Side-chain swaps in a minibinder against a DUF1425 protein

The target is a DUF1425 domain-containing protein from Chromobacteriaceae, and the binder is an 85-residue minibinder. All structures and binding effects here are computed predictions, not measurements.

Target sequence: MNMRHIRRCLLLAALAAAPLCHADGLESKLEMLGKMDNIKVESARVVKRNDFLNVQAELSNSATKQQMLFYRFKWLDGSGMQTGAEETWKQLQLQGLERKSIQTVAPTPQAADFRLELQSPDNSVNLFR

Starting binder: MSEEELREFRRRLIERAARLERRYDVKLEAYMNVLPDGTIYNVYIYIYQGGRERKIALQFPSTEPAREIERRIIEEAERGIRAGQ

Predicted starting complex, target first:
């Protein structure tokens, strides 16, 4: 059985049985700090190109008011150990009702998996305002 | 960092940022982020040159002396401005 069939079986199970998709899918790769009302990670696509993982994640803001959040990727090697330097938190602005993609490339070819860490403004104070 | 130190840090950083932003096409933003394992300062430097936007993200533990954080922010901003010239 090839990896493509295994992936399709999991996707079909997700369409027919949402709880199983949540246990095996995108949700298991997300770590969230603070309130994320109206923010959703809709999807993440992972492709290996030139030996490096490329990740594209789509986020949505279902509120009418713009929201700001911080994100970073944690890269894991084949044994589940963090590889590469710890990333700084990046700022992301989402307009009201906006759907936005973020893209990144793993910093090492040893990266085989990732975690997407998200932080809401509930955990921050703007020092300039 | 004490409350008094934070207030002075904010004041100096706002002043230094304003001086840079008047001279160069740059924007500085700074946030104090509370995390489970400690408070950090996230600083973002946006540099606009030749119709392009470049972003520098810096992160400091709140235990680092305020004067050193300020110095490092200004150094990285100036380095980034020079690199794009």
């Amino acid at each position: 059985m090839n990896m493509r069939h295994i992936r399709r079986c999991l996707l079909l199970a997700a369409l027919a049985a949402a709880p199983l998709c949540h246990a095996d899918g995108l949700e298991s790769k997300l770590e969230m700090l603070g309130k994320m009302d109206n923010i959703k990670v809709e999807s993440a696509r992972v492709v290996k190109r030139n030996d490096f993982l490329n990740v594209q994640a789509e986020l949505s803001n279902s509120a009418t008011k713009q929201q700001m959040l911080f994100y970073r990727f944690k890269w894991l090697d084949g044994s589940g150990m963090q590889t590469g330097a710890e990333e700084t938190w990046k700022q992301l602005q989402l307009q009201g009702l906006e759907r936005k993609s973020i893209q990144t490339v793993a910093p090492t070819p040893q990266a085989a998996d990732f975690r997407l860490e998200l932080q809401s403004p509930d955990n921050s104070v703007n020092l300039f305002r | 960092m004490s409350e008094e130190e934070l207030r002075e840090f904010r004041r100096r950083l706002i002043e230094r940022a304003a001086r840079l932003e008047r001279r160069y096409d740059v924007k500085l933003e700074a946030y104090m982020n509370v995390l489970p394992d400690g408070t950090i300062y996230n600083v973002y430097i946006y540099i606009y040159q030749g119709g392009r936007e470049r972003k520098i993200a810096l992160q400091f533990p709140s235990t680092e002396p305020a004067r050193e954080i300020e110095r490092r922010i200004i150094e990285e901003a100036e380095r980034g401005i020079r690199a794009g010239q």

In the starting model, the binder's first strand runs alongside the target's C-terminal stretch, with backbone hydrogen bonds from binder Ala30, Met32 and Val34 to target Leu127, Val125 and Asn123, respectively. Binder Leu13, Ile14 and Ala17 in the first helix join Leu28 and Ala30 around target Phe128. The binder's second and third strands reach a patch made of target Phe70, Thr88, Trp89 and Gln91.

Every swap is in the binder. Each mutant is built on and compared with the baseline, meaning the best design so far.

1. L13Q and K27N. Binder Leu13 rests against target Phe128, while Lys27 in the first strand has no lasting target contact. The pair is predicted to make a worse binder and is dropped. The model cannot place this mutant reliably. A polar amide beside an aromatic ring is the likelier culprit, though the two swaps aren't separated.

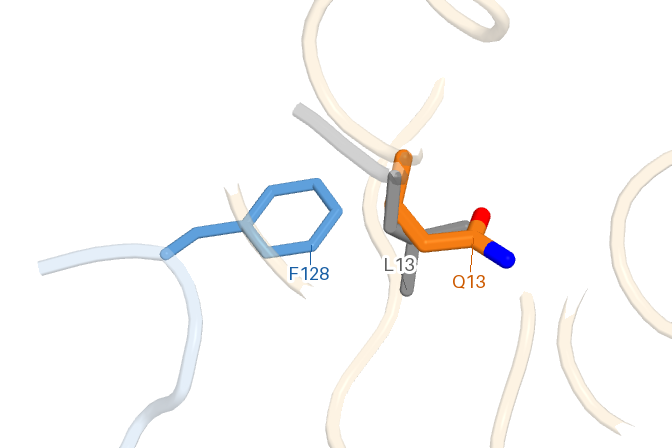
L13Q with target Phe128; in the close-ups, the old side chain is gray, the new one orange and target residues blue. These views use one predicted model apiece and draw its polar contacts as dashes; the description keeps to bonds found in a majority of the models.

2. M32F. Binder Met32 pairs its backbone with target Val125 and lays its side chain against Val125 and Leu127. Predicted affinity is far lower than the baseline's, so Met stays. No dependable pose emerges. Phe is hydrophobic too, but a rigid ring may not fit where a flexible chain does.

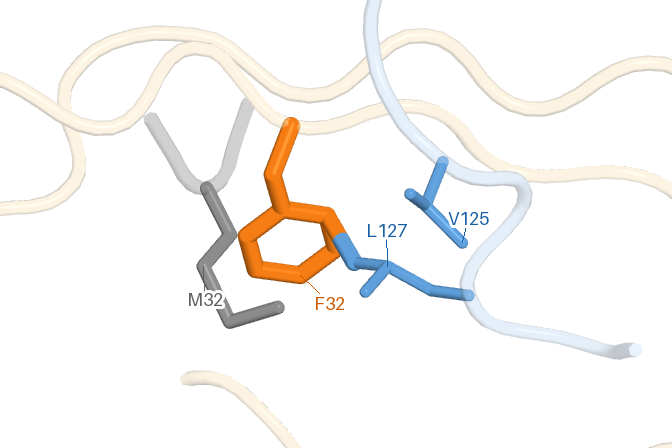
M32F with target Val125 and Leu127.

3. A30P and N42D. Binder Ala30 shares backbone hydrogen bonding with target Leu127 and touches Leu127 and Phe128. Asn42, in the second strand, contacts target Trp89. Computed binding is judged far worse, and neither swap is kept. The docking becomes uncertain. Proline lacks a backbone NH and distorts strands, so it probably disrupts the pairing, although the new charge at 42 could also contribute.

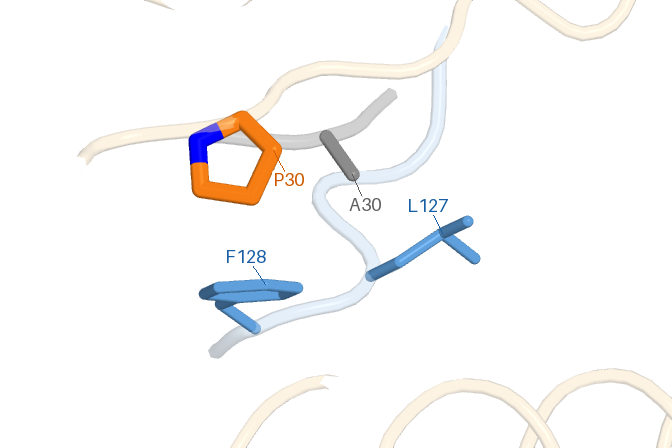
A30P with target Leu127 and Phe128.

4. L28I. Binder Leu28, in the first strand, leans on target Phe128. Affinity is estimated to be far below the baseline's, so Leu stays. There is no trustworthy pose to inspect. Ile has the same atoms but branches closer to the backbone, which suggests that shape matters here as well as hydrophobicity.

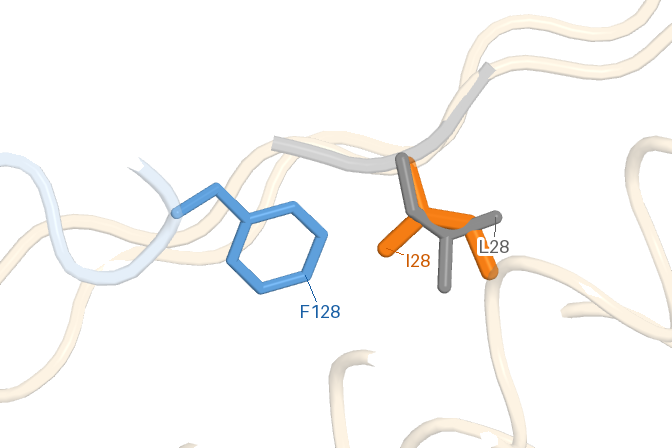
L28I with target Phe128.

5. L28A and Y46R. Binder Leu28 contacts target Phe128, and Tyr46 in the second strand only grazes target Gln91. Versus the baseline, this mutant is predicted to be much the weaker binder, and it is set aside. Its placement is unresolved. Ala would remove part of the wall around Phe128, but the Arg may share the blame.

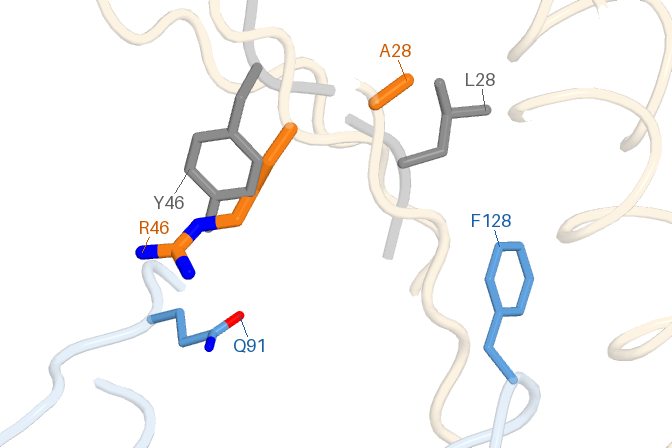
Y46R and L28A with target Gln91 and Phe128.

6. N42Q and Y44T. Both sit in the binder's second strand. Asn42 touches target Trp89, while Tyr44 lies against target Phe70, Trp89 and Gln91 and hydrogen-bonds to the Trp89 backbone. The modelled interface is plausibly more stable, and this mutant becomes the baseline.

Gln42 now contacts target Phe70, and Thr44 has no steady partner. Binder Asn33 trades its hydrogen bond to target Gln119 for one to Ser124. Binder Val34 gains a backbone bond to target Asp122 and contact with Asn123, while binder Tyr31 loses target Met68 and Phe70. Removing the large ring may let the paired strands settle together, but neither swap can be credited alone.

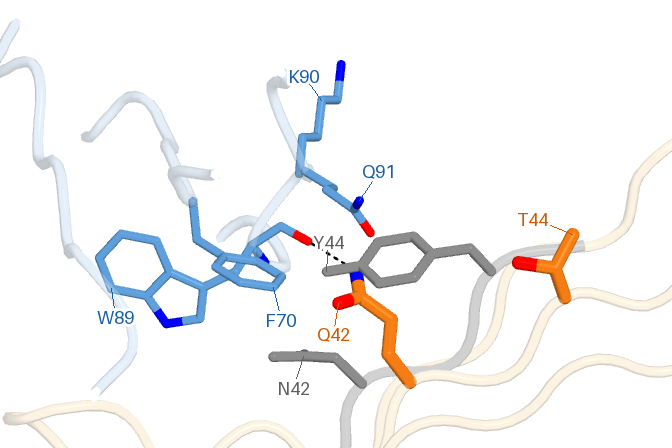
Y44T and N42Q with target Phe70, Trp89, Lys90 and Gln91.

7. E29D and P36T. Binder Glu29, in the first strand, now just brushes target Phe128. Pro36, in the loop after that strand, sits against target Leu33 and Gln119. These swaps are predicted to make a far worse binder and are discarded. The model finds no convincing arrangement. Thr could loosen a loop that proline holds in shape, and Asp is a poorer strand former than Glu, so either might be responsible.

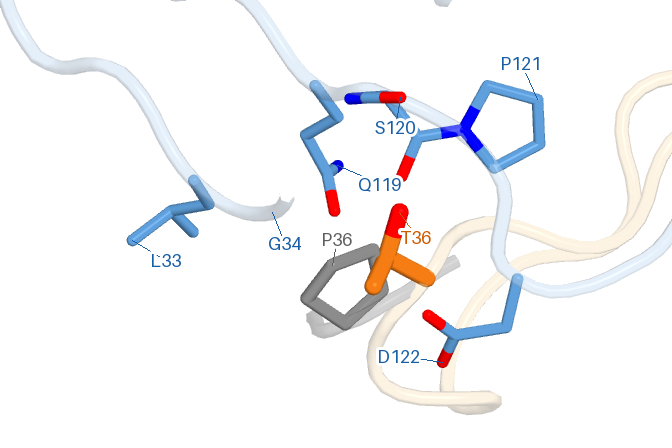
P36T with target Leu33, Gln119, Pro121 and Asp122.

8. I14R. Binder Ile14 meets target Phe128 from the first helix. Predicted affinity seems about the same as the baseline's, and the swap isn't carried forward. Arg14 keeps the ring contact and hydrogen-bonds to the backbone of target Leu127 and Phe128, while binder Arg10 adds a bond to the target Asn126 backbone. Arginine's hydrocarbon stem probably stands in for Ile, and the new bonds may only repay the cost of shedding water.

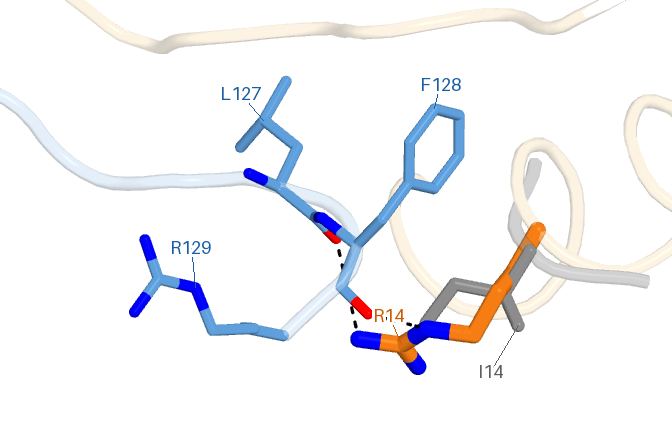
I14R with target Leu127, Phe128 and Arg129.

9. L35A. Binder Leu35, at the end of the first strand, nestles among target Phe70, Gln119 and Pro121. Computed binding is judged far worse, so Leu stays. The complex can no longer be modelled with confidence. A methyl group presumably cannot span those residues, leaving this end of the strand poorly anchored.

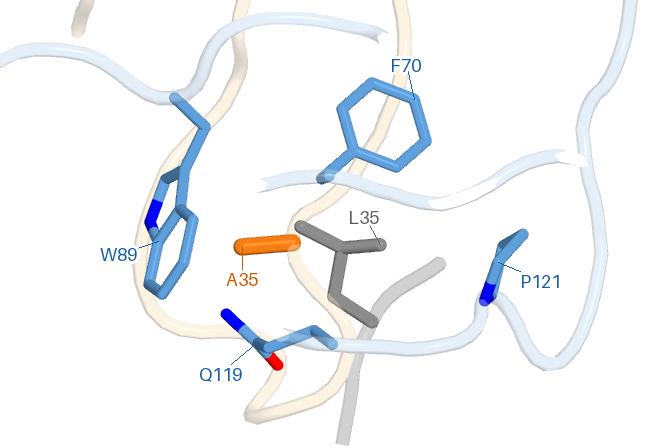
L35A with target Phe70, Trp89, Gln119 and Pro121.

10. I14D and P36K. Binder Ile14 contacts target Phe128, and Pro36 contacts target Leu33 and Gln119. Affinity is estimated to be far lower than the baseline's, and both are dropped. No reliable pose comes out. Unlike Arg, Asp has no long stem to lay against the ring, and Lys gives up proline's rigidity. Both are reasonable suspects.

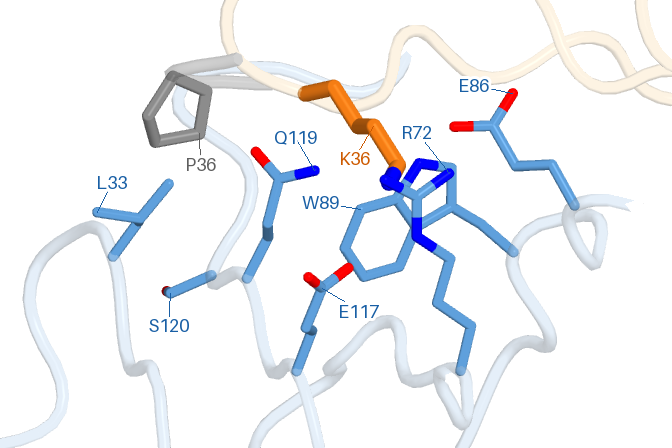
P36K with target Leu33, Trp89, Glu117 and Gln119.

11. I40M. Binder Ile40, in the second strand, makes only glancing contact with target Trp89. The model rates this mutant as probably the weaker binder, so Ile stays. Met40 reaches both Phe70 and Trp89 on the target, so the contacts don't explain the loss. Perhaps a branched residue supports the binder's own strand better.

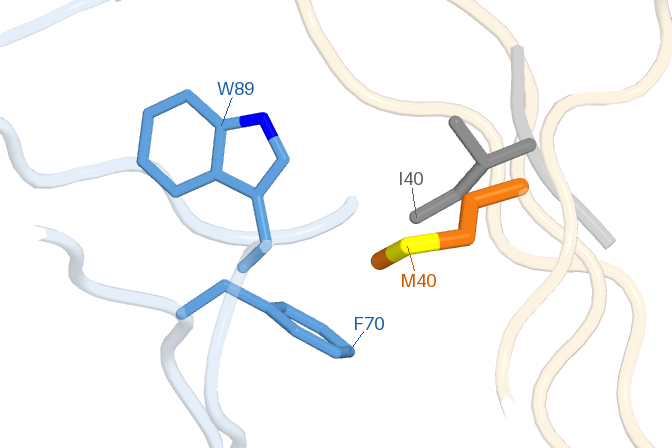
I40M with target Phe70 and Trp89.

12. R10S and L28A. Binder Arg10, in the first helix, lies along target Leu127 and hydrogen-bonds to its backbone. Leu28 contacts target Phe128. The interface is predicted to be far less stable, and the pair is rejected. The binder's position is left in doubt. Both replacements are much shorter and probably loosen the hold on the target's tail, in unknown proportions.

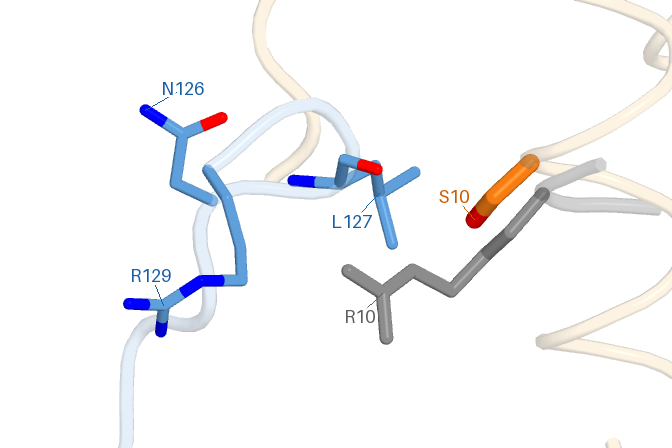
R10S with target Asn126, Leu127 and Arg129.

13. R10E. Here binder Arg10, with its contact and backbone hydrogen bond to target Leu127, is changed alone. The swap makes for a far worse predicted binder, so Arg stays. The model settles on no clear pose. Glu is shorter and cannot donate a side-chain hydrogen bond to a backbone carbonyl, which likely matters here.

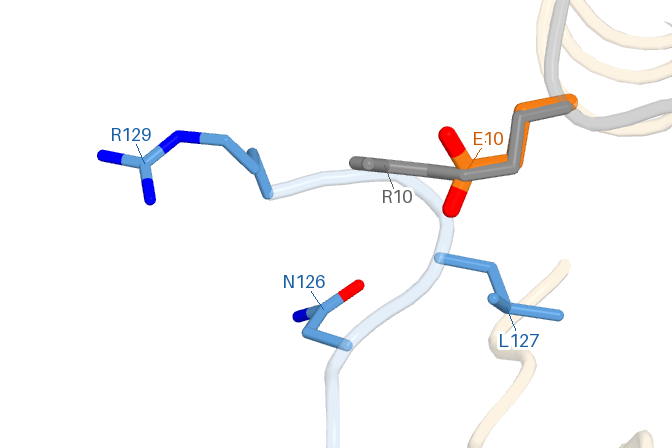
R10E with target Asn126, Leu127 and Arg129.

14. Y31M. Binder Tyr31, in the pairing strand, touches target Asn126, having lost its other partners in mutant 6. Predicted affinity appears higher, and this becomes the baseline. Met31 lies along target Ser124, Val125 and Asn126, and binder Leu35 gains contact with target Trp89. A slim, flexible chain probably follows the target strand more closely than the ring does.

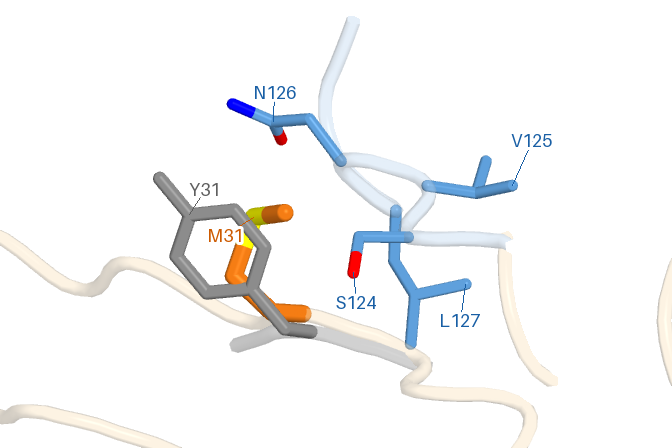
Y31M with target Ser124, Val125, Asn126 and Leu127.

15. L13I and L28I. Both binder leucines rest against target Phe128. Computed binding is judged worse, and the leucines stay. Both isoleucines still touch the ring, but binder Gln42 loses target Phe70. The local contacts don't explain the drop, though a poorer fit would agree with mutant 4. The pose survives this time, possibly because the rest of the interface has improved.

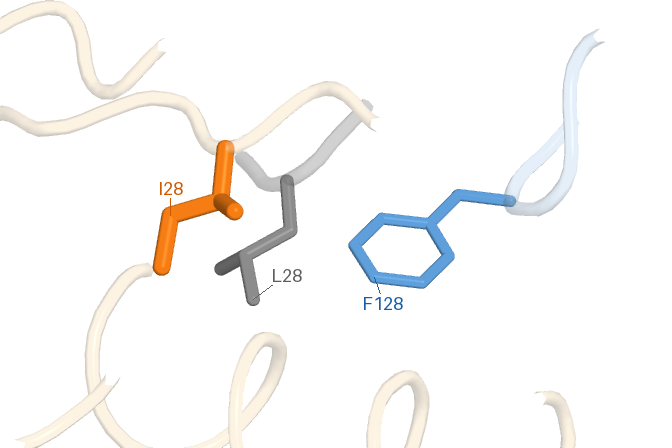
L28I with target Phe128.

16. L6F and L28E. Binder Leu6, early in the first helix, skims target Leu127, and Leu28 borders target Phe128. Affinity is estimated to be far below the baseline's, so neither is kept. The predicted placement is unreliable. A carboxylate in the hydrophobic cluster around Phe128 is the obvious suspect, but Phe6 isn't tested alone.

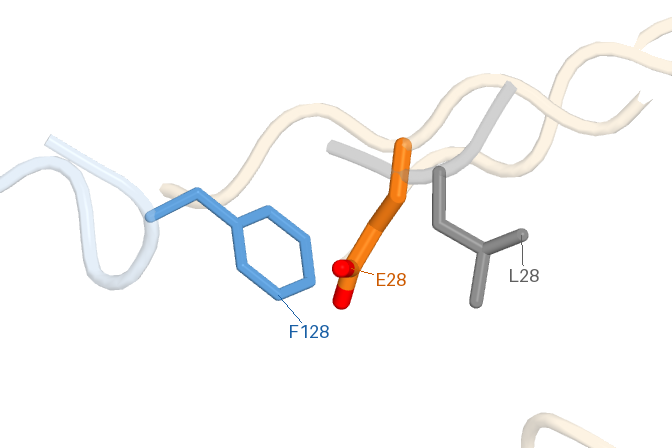
L28E with target Phe128.

17. V34L and L35Y. Binder Val34 makes backbone hydrogen bonds with target Asp122 and Asn123 and also rests against Asn123. Leu35 contacts target Phe70, Trp89, Gln119 and Pro121. This mutant is predicted to be much the weaker binder and is not kept.

The pose shifts. Leu34 loses the backbone bonds and hardly reaches Asn123, and Tyr35 retains only Phe70. Binder Arg10 leaves target Leu127 for the Asn126 backbone, and binder Asp37 loses its backbone bond to target Gln119. New contacts from binder Leu6 to target Val125 and binder Phe9 to target Leu127 evidently don't compensate. The added bulk probably pries this end of the strand away, though either swap could be the cause.

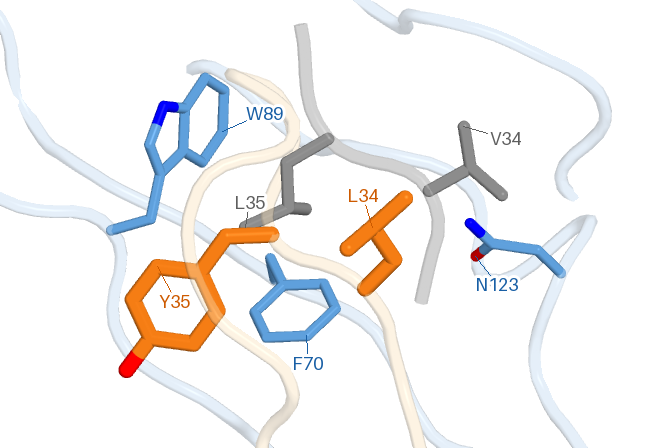
L35Y and V34L with target Phe70, Trp89 and Asn123.

The best design overall is mutant 14, carrying Y31M, N42Q and Y44T. It is predicted to bind far better than the start, with a confidently modelled interface.

Final binder: MSEEELREFRRRLIERAARLERRYDVKLEAMMNVLPDGTIYQVTIYIYQGGRERKIALQFPSTEPAREIERRIIEEAERGIRAGQ

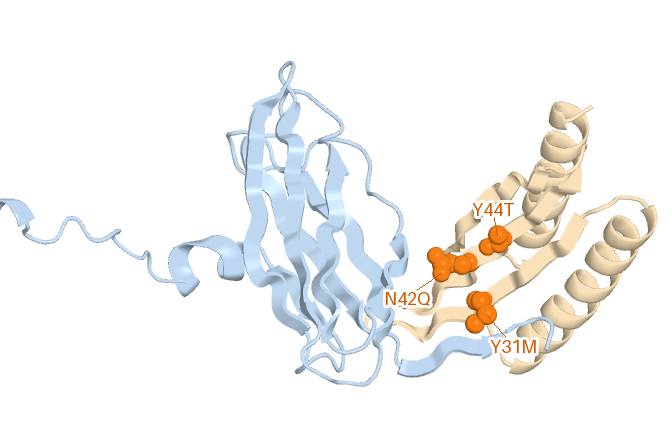
The final complex, with the target pale blue, the binder pale orange and side chains that differ from the start as orange spheres.

So what does this target want? The predictions favor a binder strand that pairs with target Asp122 to Leu127 through the backbone of binder positions 30, 32 and 34. Flexible methionines suit 31 and 32 better than the aromatic rings tried there. At one end, Leu13 and Leu28 belong around target Phe128, with Ile or Arg at 14, and Arg10 holding target Leu127. At the other, the models favor Leu35 against target Phe70, Trp89, Gln119 and Pro121, supported by Pro36, Ile40 and the Gln42 and Thr44 combination.

The single swaps argue against acid at 10, Ile at 28, a ring at 32, Ala at 35 and Met at 40. With less certainty, the paired swaps argue against proline within the pairing strand, short or acidic side chains around target Phe128, replacing Pro36, and extra bulk at 34 and 35. Extra contacts alone are a poor guide, since Arg14 and Met40 both add some without improving predicted binding.